# Tuning a minibinder against a toxin-antitoxin system protein

The surface this binder covers is a largely hydrophobic stretch of strands, loops and a C-terminal helix, bordered by charged side chains. It belongs to a toxin-antitoxin system protein from a Candidatus Magasanikbacteria bacterium. All structures and binding outcomes here are computed predictions, with nothing measured in an assay.

Target sequence: MEGKLFGEWNFLKQRLSAEAIAHFCREREIWVCSIGKNVGREQNGKREMFQRPVLVVRKFGSGIFFAIPLTSTVRCNDLFLQISGGSFLVLNQLKVFDMRRLIRKMRRLDECEFEYVMSQVRRVVFGK

Starting binder: QEEDDFEGDFGELSPEEFFQQFQQAVREIRENAADGDDTERDIKELVKFFFDFYIEAFREREEQ

Here is the predicted structure of the unmutated complex.
């Protein structure tokens, strides 16, 4: 049983890698993104892919991008930064994603706000 | 609300953890690339992104 599941998983992973990218993001855009793991494909009902808005930091031609997740939960510490629209960026969760996880574009930050966000991310990563 | 990933790790995003994301990005590029030319280009762009990120952080600390 487990061996069959791993075999199917590997095959499914290859199919996902071969699938065409339906959406392409740009820097500063906020997208609803599927954050679920690769294994989420096994069952799409209740454990379907968790969706969460992310702010795109940098994209690459191969279909990879870096992004920071957003949350609606208010947290009172320096790792959370509120942006226009009221959501909070989780500054310590900059992660790489595949563009096949993109679901829909929400909006785009202007350059001034984006640069402020990036300065705060750099402070969290390299500051004290 | 669909907000339960706080137990995810609100631990430190150190330079080491940022470098781990860089390493993961390299793996993702290699897995997704249709050919080797696109792979090399994306890795060069990724390296540039990493350096620019670090350089800007350094400049910002010097200006304080």
């Amino acid at each position: 049983m487990e061996g069959k599941l791993f075999g199917e998983w590997n095959f499914l992973k290859q199919r996902l890698s071969a699938e065409a990218i339906a959406h392409f993001c740009r820097e500063r855009e906020i997208w609803v993104c599927s954050i679920g793991k690769n294994v989420g494909r096994e069952q799409n009902g209740k454990r379907e892919m968790f969706q969460r808005p992310v702010l795109v930091v940098r994209k690459f031609g191969s279909g990879i991008f870096f992004a920071i997740p957003l949350t609606s939960t208010v947290r009172c510490n320096d790792l959370f930064l509120q942006i226009s629209g009221g959501s909070f960026l989780v500054l310590n969760q900059l992660k790489v994603f595949d563009m096949r996880r993109l679901i829909r574009k929400m909006r785009r930050l202007d350059e001034c706000e984006f640069e402020y966000v990036m300065s705060q991310v750099r402070r969290v990563v390299f500051g004290k | 609300q669909e907000e339960d990933d706080f137990e995810g790790d609100f631990g430190e995003l150190s330079p080491e953890e940022f470098f781990q994301q860089f390493q993961q990005a390299v793996r993702e590029i290699r897995e997704n690339a249709a050919d080797g030319d696109d792979t090399e280009r994306d890795i060069k762009e990724l390296v540039k992104f990493f350096f620019d990120f670090y350089i800007e952080a350094f400049r910002e600390r010097e200006e304080q």

The 64-residue binder has an acidic N-terminal loop and two helices. Helix 1 lies against target I64, F66 and V96, while helix 2 runs from target S62 to R122 and F126. Residues belong to the binder unless labelled as the target's.

## L13S, S14K, Q24R, Y54R

Q: What happens with L13S and S14K in the loop, Q24R in helix 1 and Y54R in helix 2?

A: The variant is a poorer predicted binder than the start, which remains the running best. Originally, L13 rests on target N92 and V125, Q24 on target V96, and Y54 on target F126. Polar or charged replacements may suit these mostly nonpolar partners badly, but no reliable pose emerges to confirm it.

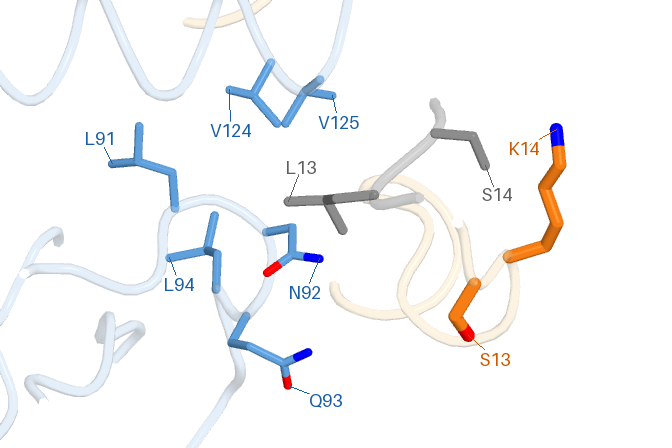
L13S and S14K, overlaid on the earlier pose near target N92 and V125, with old side chains gray, new ones orange and target residues blue. Throughout, dashed lines are the polar contacts of just the one model drawn; the text counts only contacts that most of the models share.

## F10M

Q: How does F10M, replacing a ring in the loop with a flexible chain, fare?

A: Predicted binding is about unchanged, and the start stays. F10 lies against target F80 and V90 and makes a backbone hydrogen bond to target N92, whereas methionine only grazes target Q93. The old contacts therefore seem dispensable.

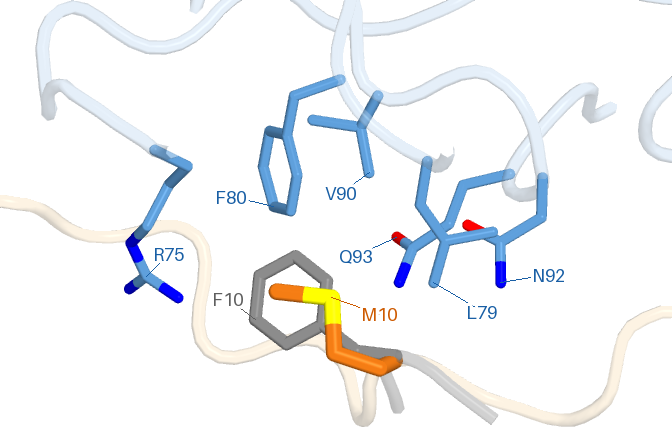
F10M with target F80, V90, N92 and Q93.

## D5E, D9I, Q24R, E45G

Q: What about D5E and D9I in the loop, with Q24R and E45G in the helices?

A: This variant underperforms in silico and is dropped. Its placement is uncertain, so the fate of D5's salt bridge to target R52 is unknown. Glycine removes the side chain that meets target F60 and may loosen helix 2, though no single mutation can be blamed.

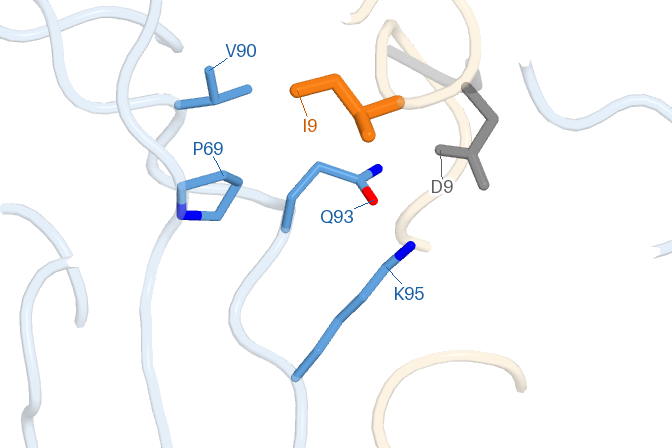
D9I with target V90, Q93 and K95.

## D5E, L13S, E45Y, E56R

Q: What if D5E and L13S accompany E45Y and E56R in helix 2?

A: The result is a far poorer predicted binder, with no dependable pose. In the running best, E45 touches target F60 and E56 touches target R122. Tyrosine adds bulk and arginine reverses a charge, but their effects cannot be separated from the loop mutations.

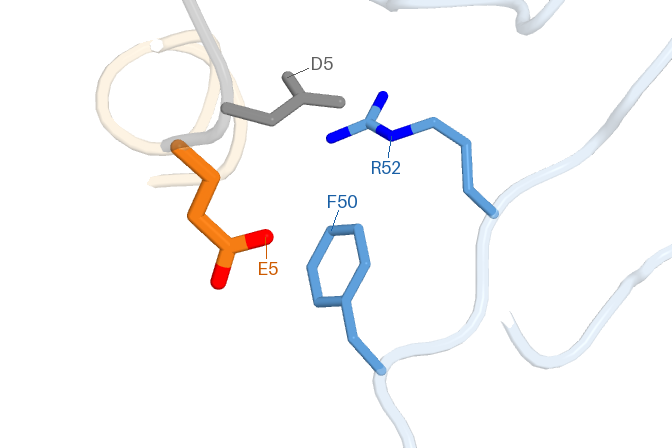
D5E, overlaid on the earlier pose beside target F50 and R52.

## I29P, D42L, E45L, F53L

Q: How do the helices take I29P, D42L, E45L and F53L?

A: These mutations are predicted to destabilize the complex greatly, and the binder cannot be placed with confidence. Proline probably distorts helix 1 where I29 meets target I64. Leucine cannot reproduce D42's side-chain hydrogen bonds at target G61 and S62, and offers less surface than F53 to target M118, V121, V125 and F126.

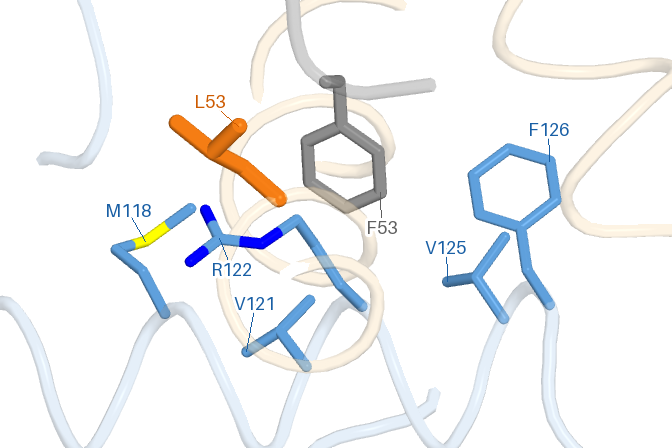
F53L, overlaid on the earlier pose among target M118, V121, R122, V125 and F126.

## E2D, D5E, F6L, L13S

Q: What follows from E2D, D5E, F6L and L13S, all in the N-terminal loop?

A: The variant roughly ties the running best in silico and is not kept. D5's salt bridge to target R52 and F6's contact with target R75 disappear, while S13 hydrogen-bonds to the backbone of target V124. D5E and L13S are tolerated here, suggesting that they do not explain the earlier losses by themselves.

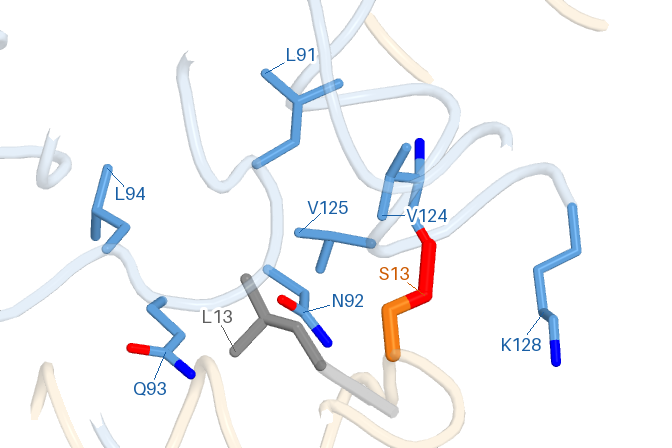
L13S with target N92, V124 and V125.

## N32K

Q: What does N32K, a positive charge late in helix 1, do?

A: It is predicted to stabilize the complex and becomes the running best. Asparagine's hydrogen bond to target D98 gives way to a salt bridge. That charge pairing apparently outweighs having the target's positive R100 nearby.

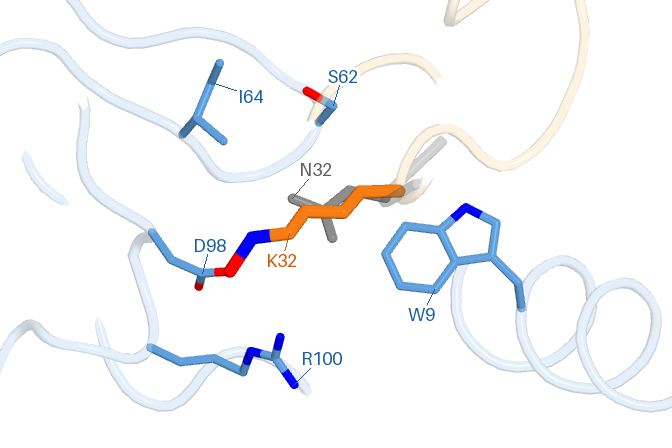
N32K, with the old binder overlaid on the new pose, near target I64, D98 and R100.

## F6H, D9E, G11S, P15V

Q: With K32 in place, how do F6H, D9E and G11S in the loop and P15V in helix 1 compare?

A: They give a poorer predicted binder and are discarded. V15 gains contact with target F126, but the mutated loop residues make no lasting contact, whereas F6 leans on target R52 in the running best. A less engaged loop may account for the loss.

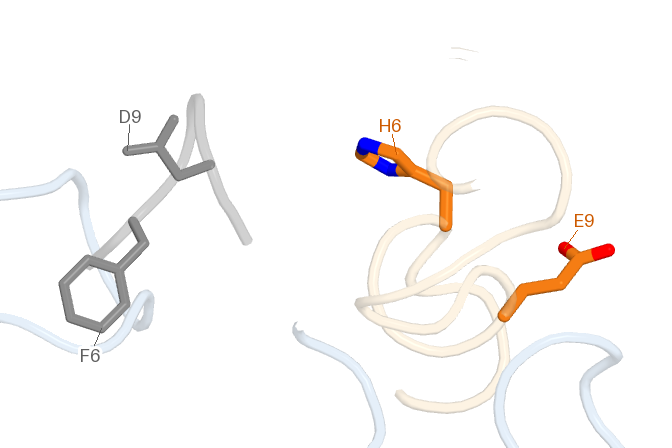
F6H and D9E, with the old binder overlaid on the new pose and no target residue close enough to draw.

## L13I, P15K, E45D, Y54F

Q: Where do L13I in the loop and P15K, E45D and Y54F in the helices lead?

A: Predicted binding stays level, so the running best is unchanged. The binder shifts, I13 loses leucine's contacts with target N92 and V125, and K15 reaches target F126. D45 still meets target F60 and F54 still meets target F126, suggesting that the tyrosine hydroxyl is optional.

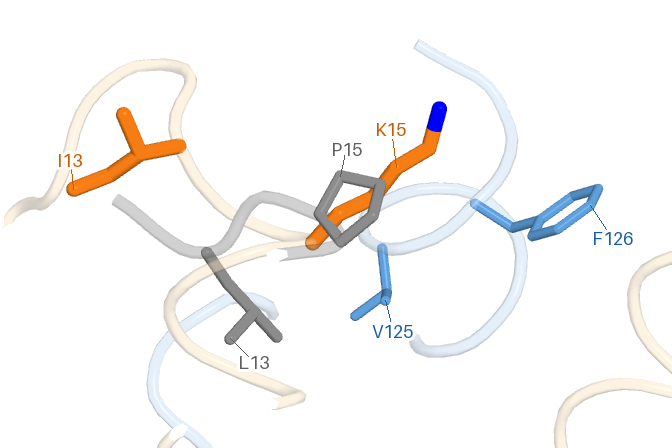
L13I and P15K, with the old binder overlaid on the new pose, near target V125 and F126.

## F22V

Q: What is the effect of F22V, a smaller side chain in helix 1?

A: It underperforms in silico and is set aside. F22 has no persistent target contact, and valine only brushes target F66 as the binder shifts. The contacts do not explain the loss, though altered packing within the binder might.

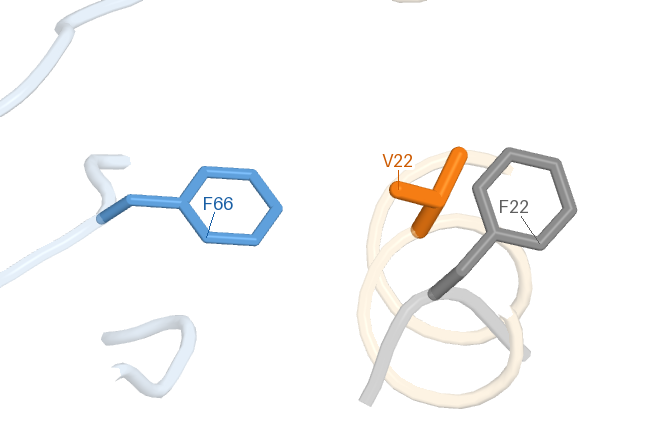
F22V near target F66.

## D9L, E28L, D35S, F49W

Q: How do D9L and D35S in the loops combine with E28L and F49W in the helices?

A: The variant outperforms the running best in silico and replaces it. L28 removes a negative charge near the target's acidic D98 and covers target I64 and V96, plausibly a better chemical match. L9 lies along target K95 and makes a backbone hydrogen bond to target Q93. W49 keeps contact with target R58 and F66 but loses target V57, and S35 has no steady partner. The credit cannot be divided among the four.

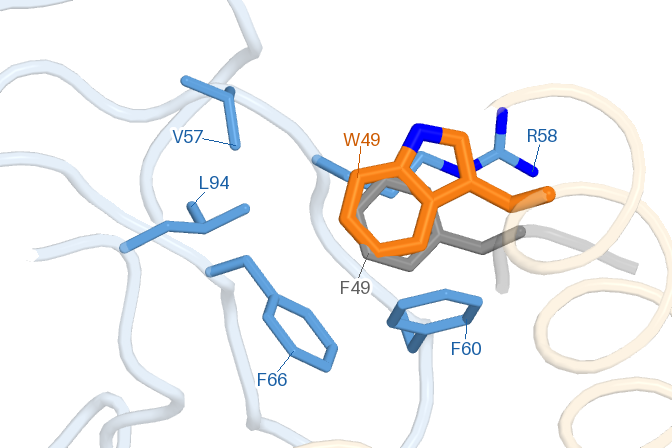
F49W with target V57, R58, F60 and F66.

## E3H, L9M, D42L, E45L

Q: What comes of adding E3H and L9M in the loop and D42L and E45L in helix 2?

A: The variant is a far poorer predicted binder and is dropped, with no trustworthy pose. In the running best, D42 hydrogen-bonds to the backbone and side chain of target S62, and E45 rests on target F60. Both variants carrying this leucine pair fall sharply, which hints that the polar anchor matters.

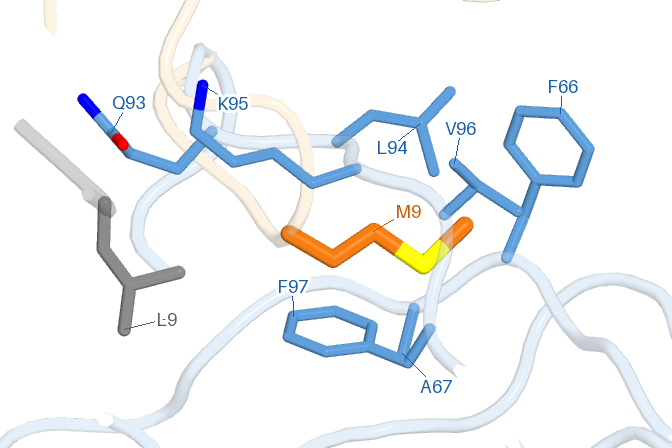
L9M, overlaid on the earlier pose near target Q93, L94 and K95.

## R59A

Q: How does R59A in helix 2 turn out?

A: It is predicted to destabilize the complex, so R59 stays. Neither side chain steadily touches the target, and E56 even gains a salt bridge to target R122. The contacts leave this result unexplained.

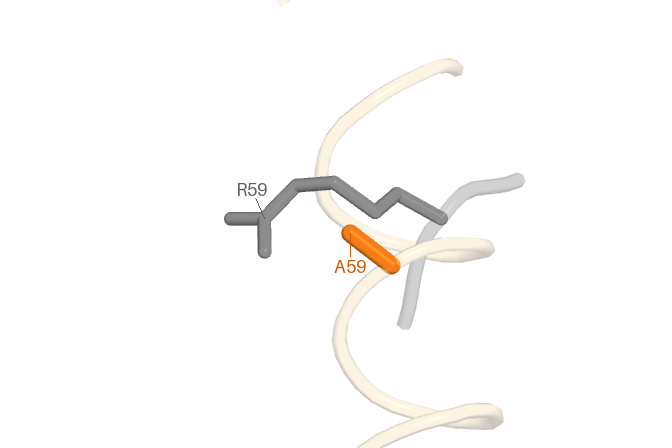
R59A, with no target residue close enough to draw.

## E7D, E12D, Q21A, F53T

Q: What results from E7D and E12D in the loop, with Q21A and F53T in the helices?

A: This variant underperforms by a wide margin in silico, and its binding mode is unresolved. E7 and E12 have little contact to lose, so the helix mutations are likelier causes. Alanine cannot make Q21's hydrogen bond to the backbone of target V96, and threonine is probably too small and polar to replace F53 against target V121, V125 and F126.

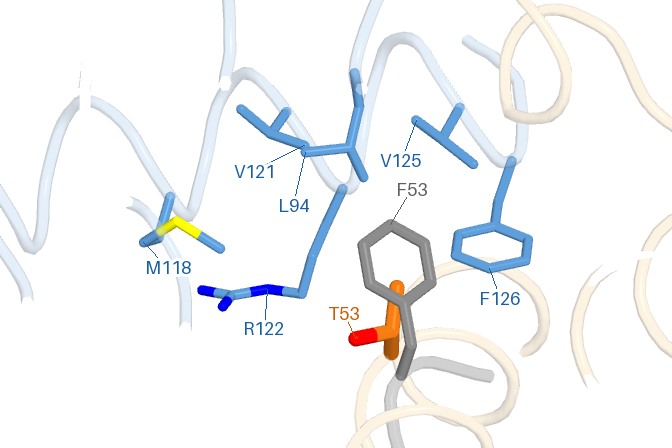
F53T among target M118, V121, R122, V125 and F126.

## E60R

Q: What does the charge reversal E60R, late in helix 2, bring?

A: It makes a far poorer predicted binder and is rejected. E60 touches target S119 and forms a salt bridge with target R122, while arginine finds no stable partner. L13 and F53 also lose contact with target V125. The salt bridge likely helps seat this end of the helix.

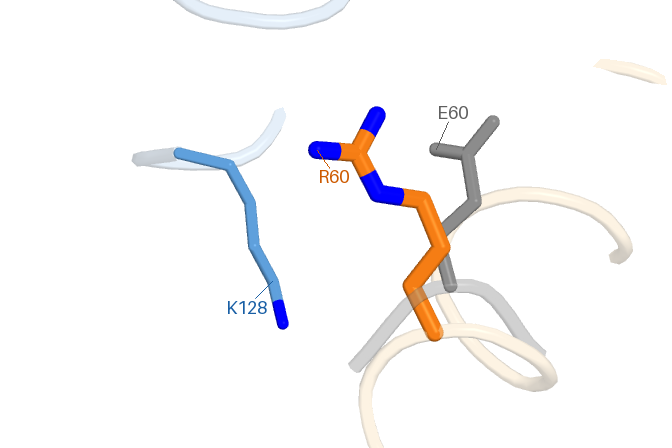
E60R, with the old binder overlaid on the new pose, near target K128.

## P15G, F22V, Q23R, E56R

Q: How do P15G, F22V and Q23R in helix 1 fare alongside E56R in helix 2?

A: Together they give a better predicted binder, the new running best. Where proline only skims target V125, G15 forms a backbone-to-backbone hydrogen bond, perhaps because glycine has the amide hydrogen that proline lacks. R56 forms a salt bridge with target E115 while staying against target R122 despite their like charges. V22 grazes target F66, and R23 has no regular contact. F22V loses alone and E56R appears in an earlier losing variant, so context seems to matter and no mutation earns sole credit.

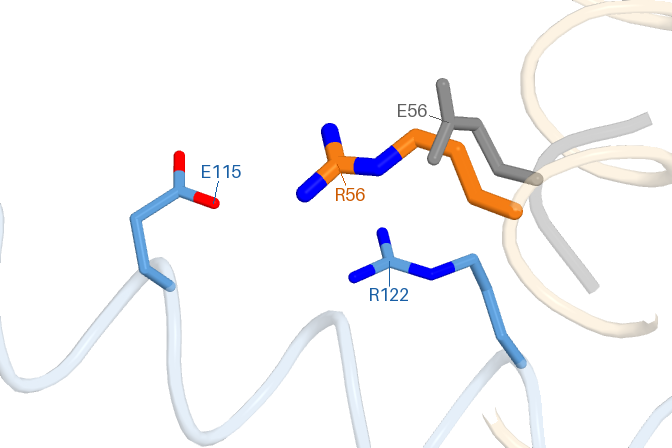
E56R with target E115 and R122.

## The overall best design

This last variant is the overall best, a far better predicted binder than the start, with a confidently modelled interface. It carries D9L, P15G, F22V, Q23R, E28L, N32K, D35S, F49W and E56R.

Final binder: QEEDDFEGLFGELSGEEFFQQVRQAVRLIREKAASGDDTERDIKELVKWFFDFYIRAFREREEQ

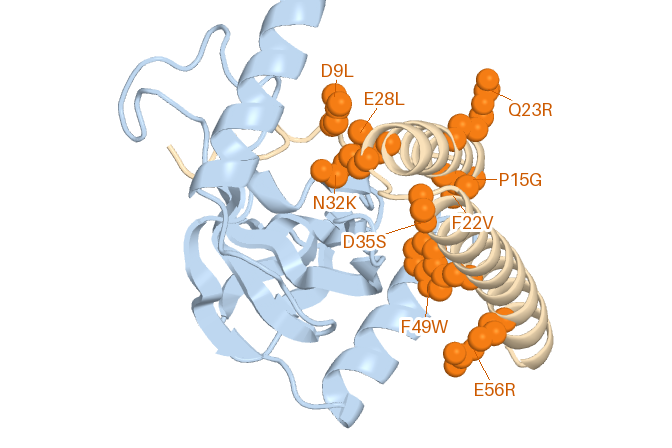
The whole final complex, with the target pale blue, the binder pale orange and side chains that differ from the start as orange spheres.

## What this target wants

The predictions favor a hydrophobic face on both helices. Aromatic F18 and F53 cover target L94, V125 and F126, with another ring at position 54 alongside. Nonpolar A25, L28 and I29 cover target I64, F66 and V96, while L46 and W49 sit around target F60 and F66.

At the rim, they favor matched polar partners. Single mutations support lysine at 32 facing target D98 and glutamate at 60 facing target R122. Evidence for the hydrogen bonds of G15, Q21 and D42, and for R56 pairing with target E115, comes only from combined mutations. The N-terminal loop tolerates several changes, though not every combination.

The predictions argue against reversing the charge at 60 or assuming that residues off the interface, such as R59, are free to change. Less directly, they disfavor shrinking F53 or Q21, placing leucines at 42 and 45, and putting proline at 29 within helix 1.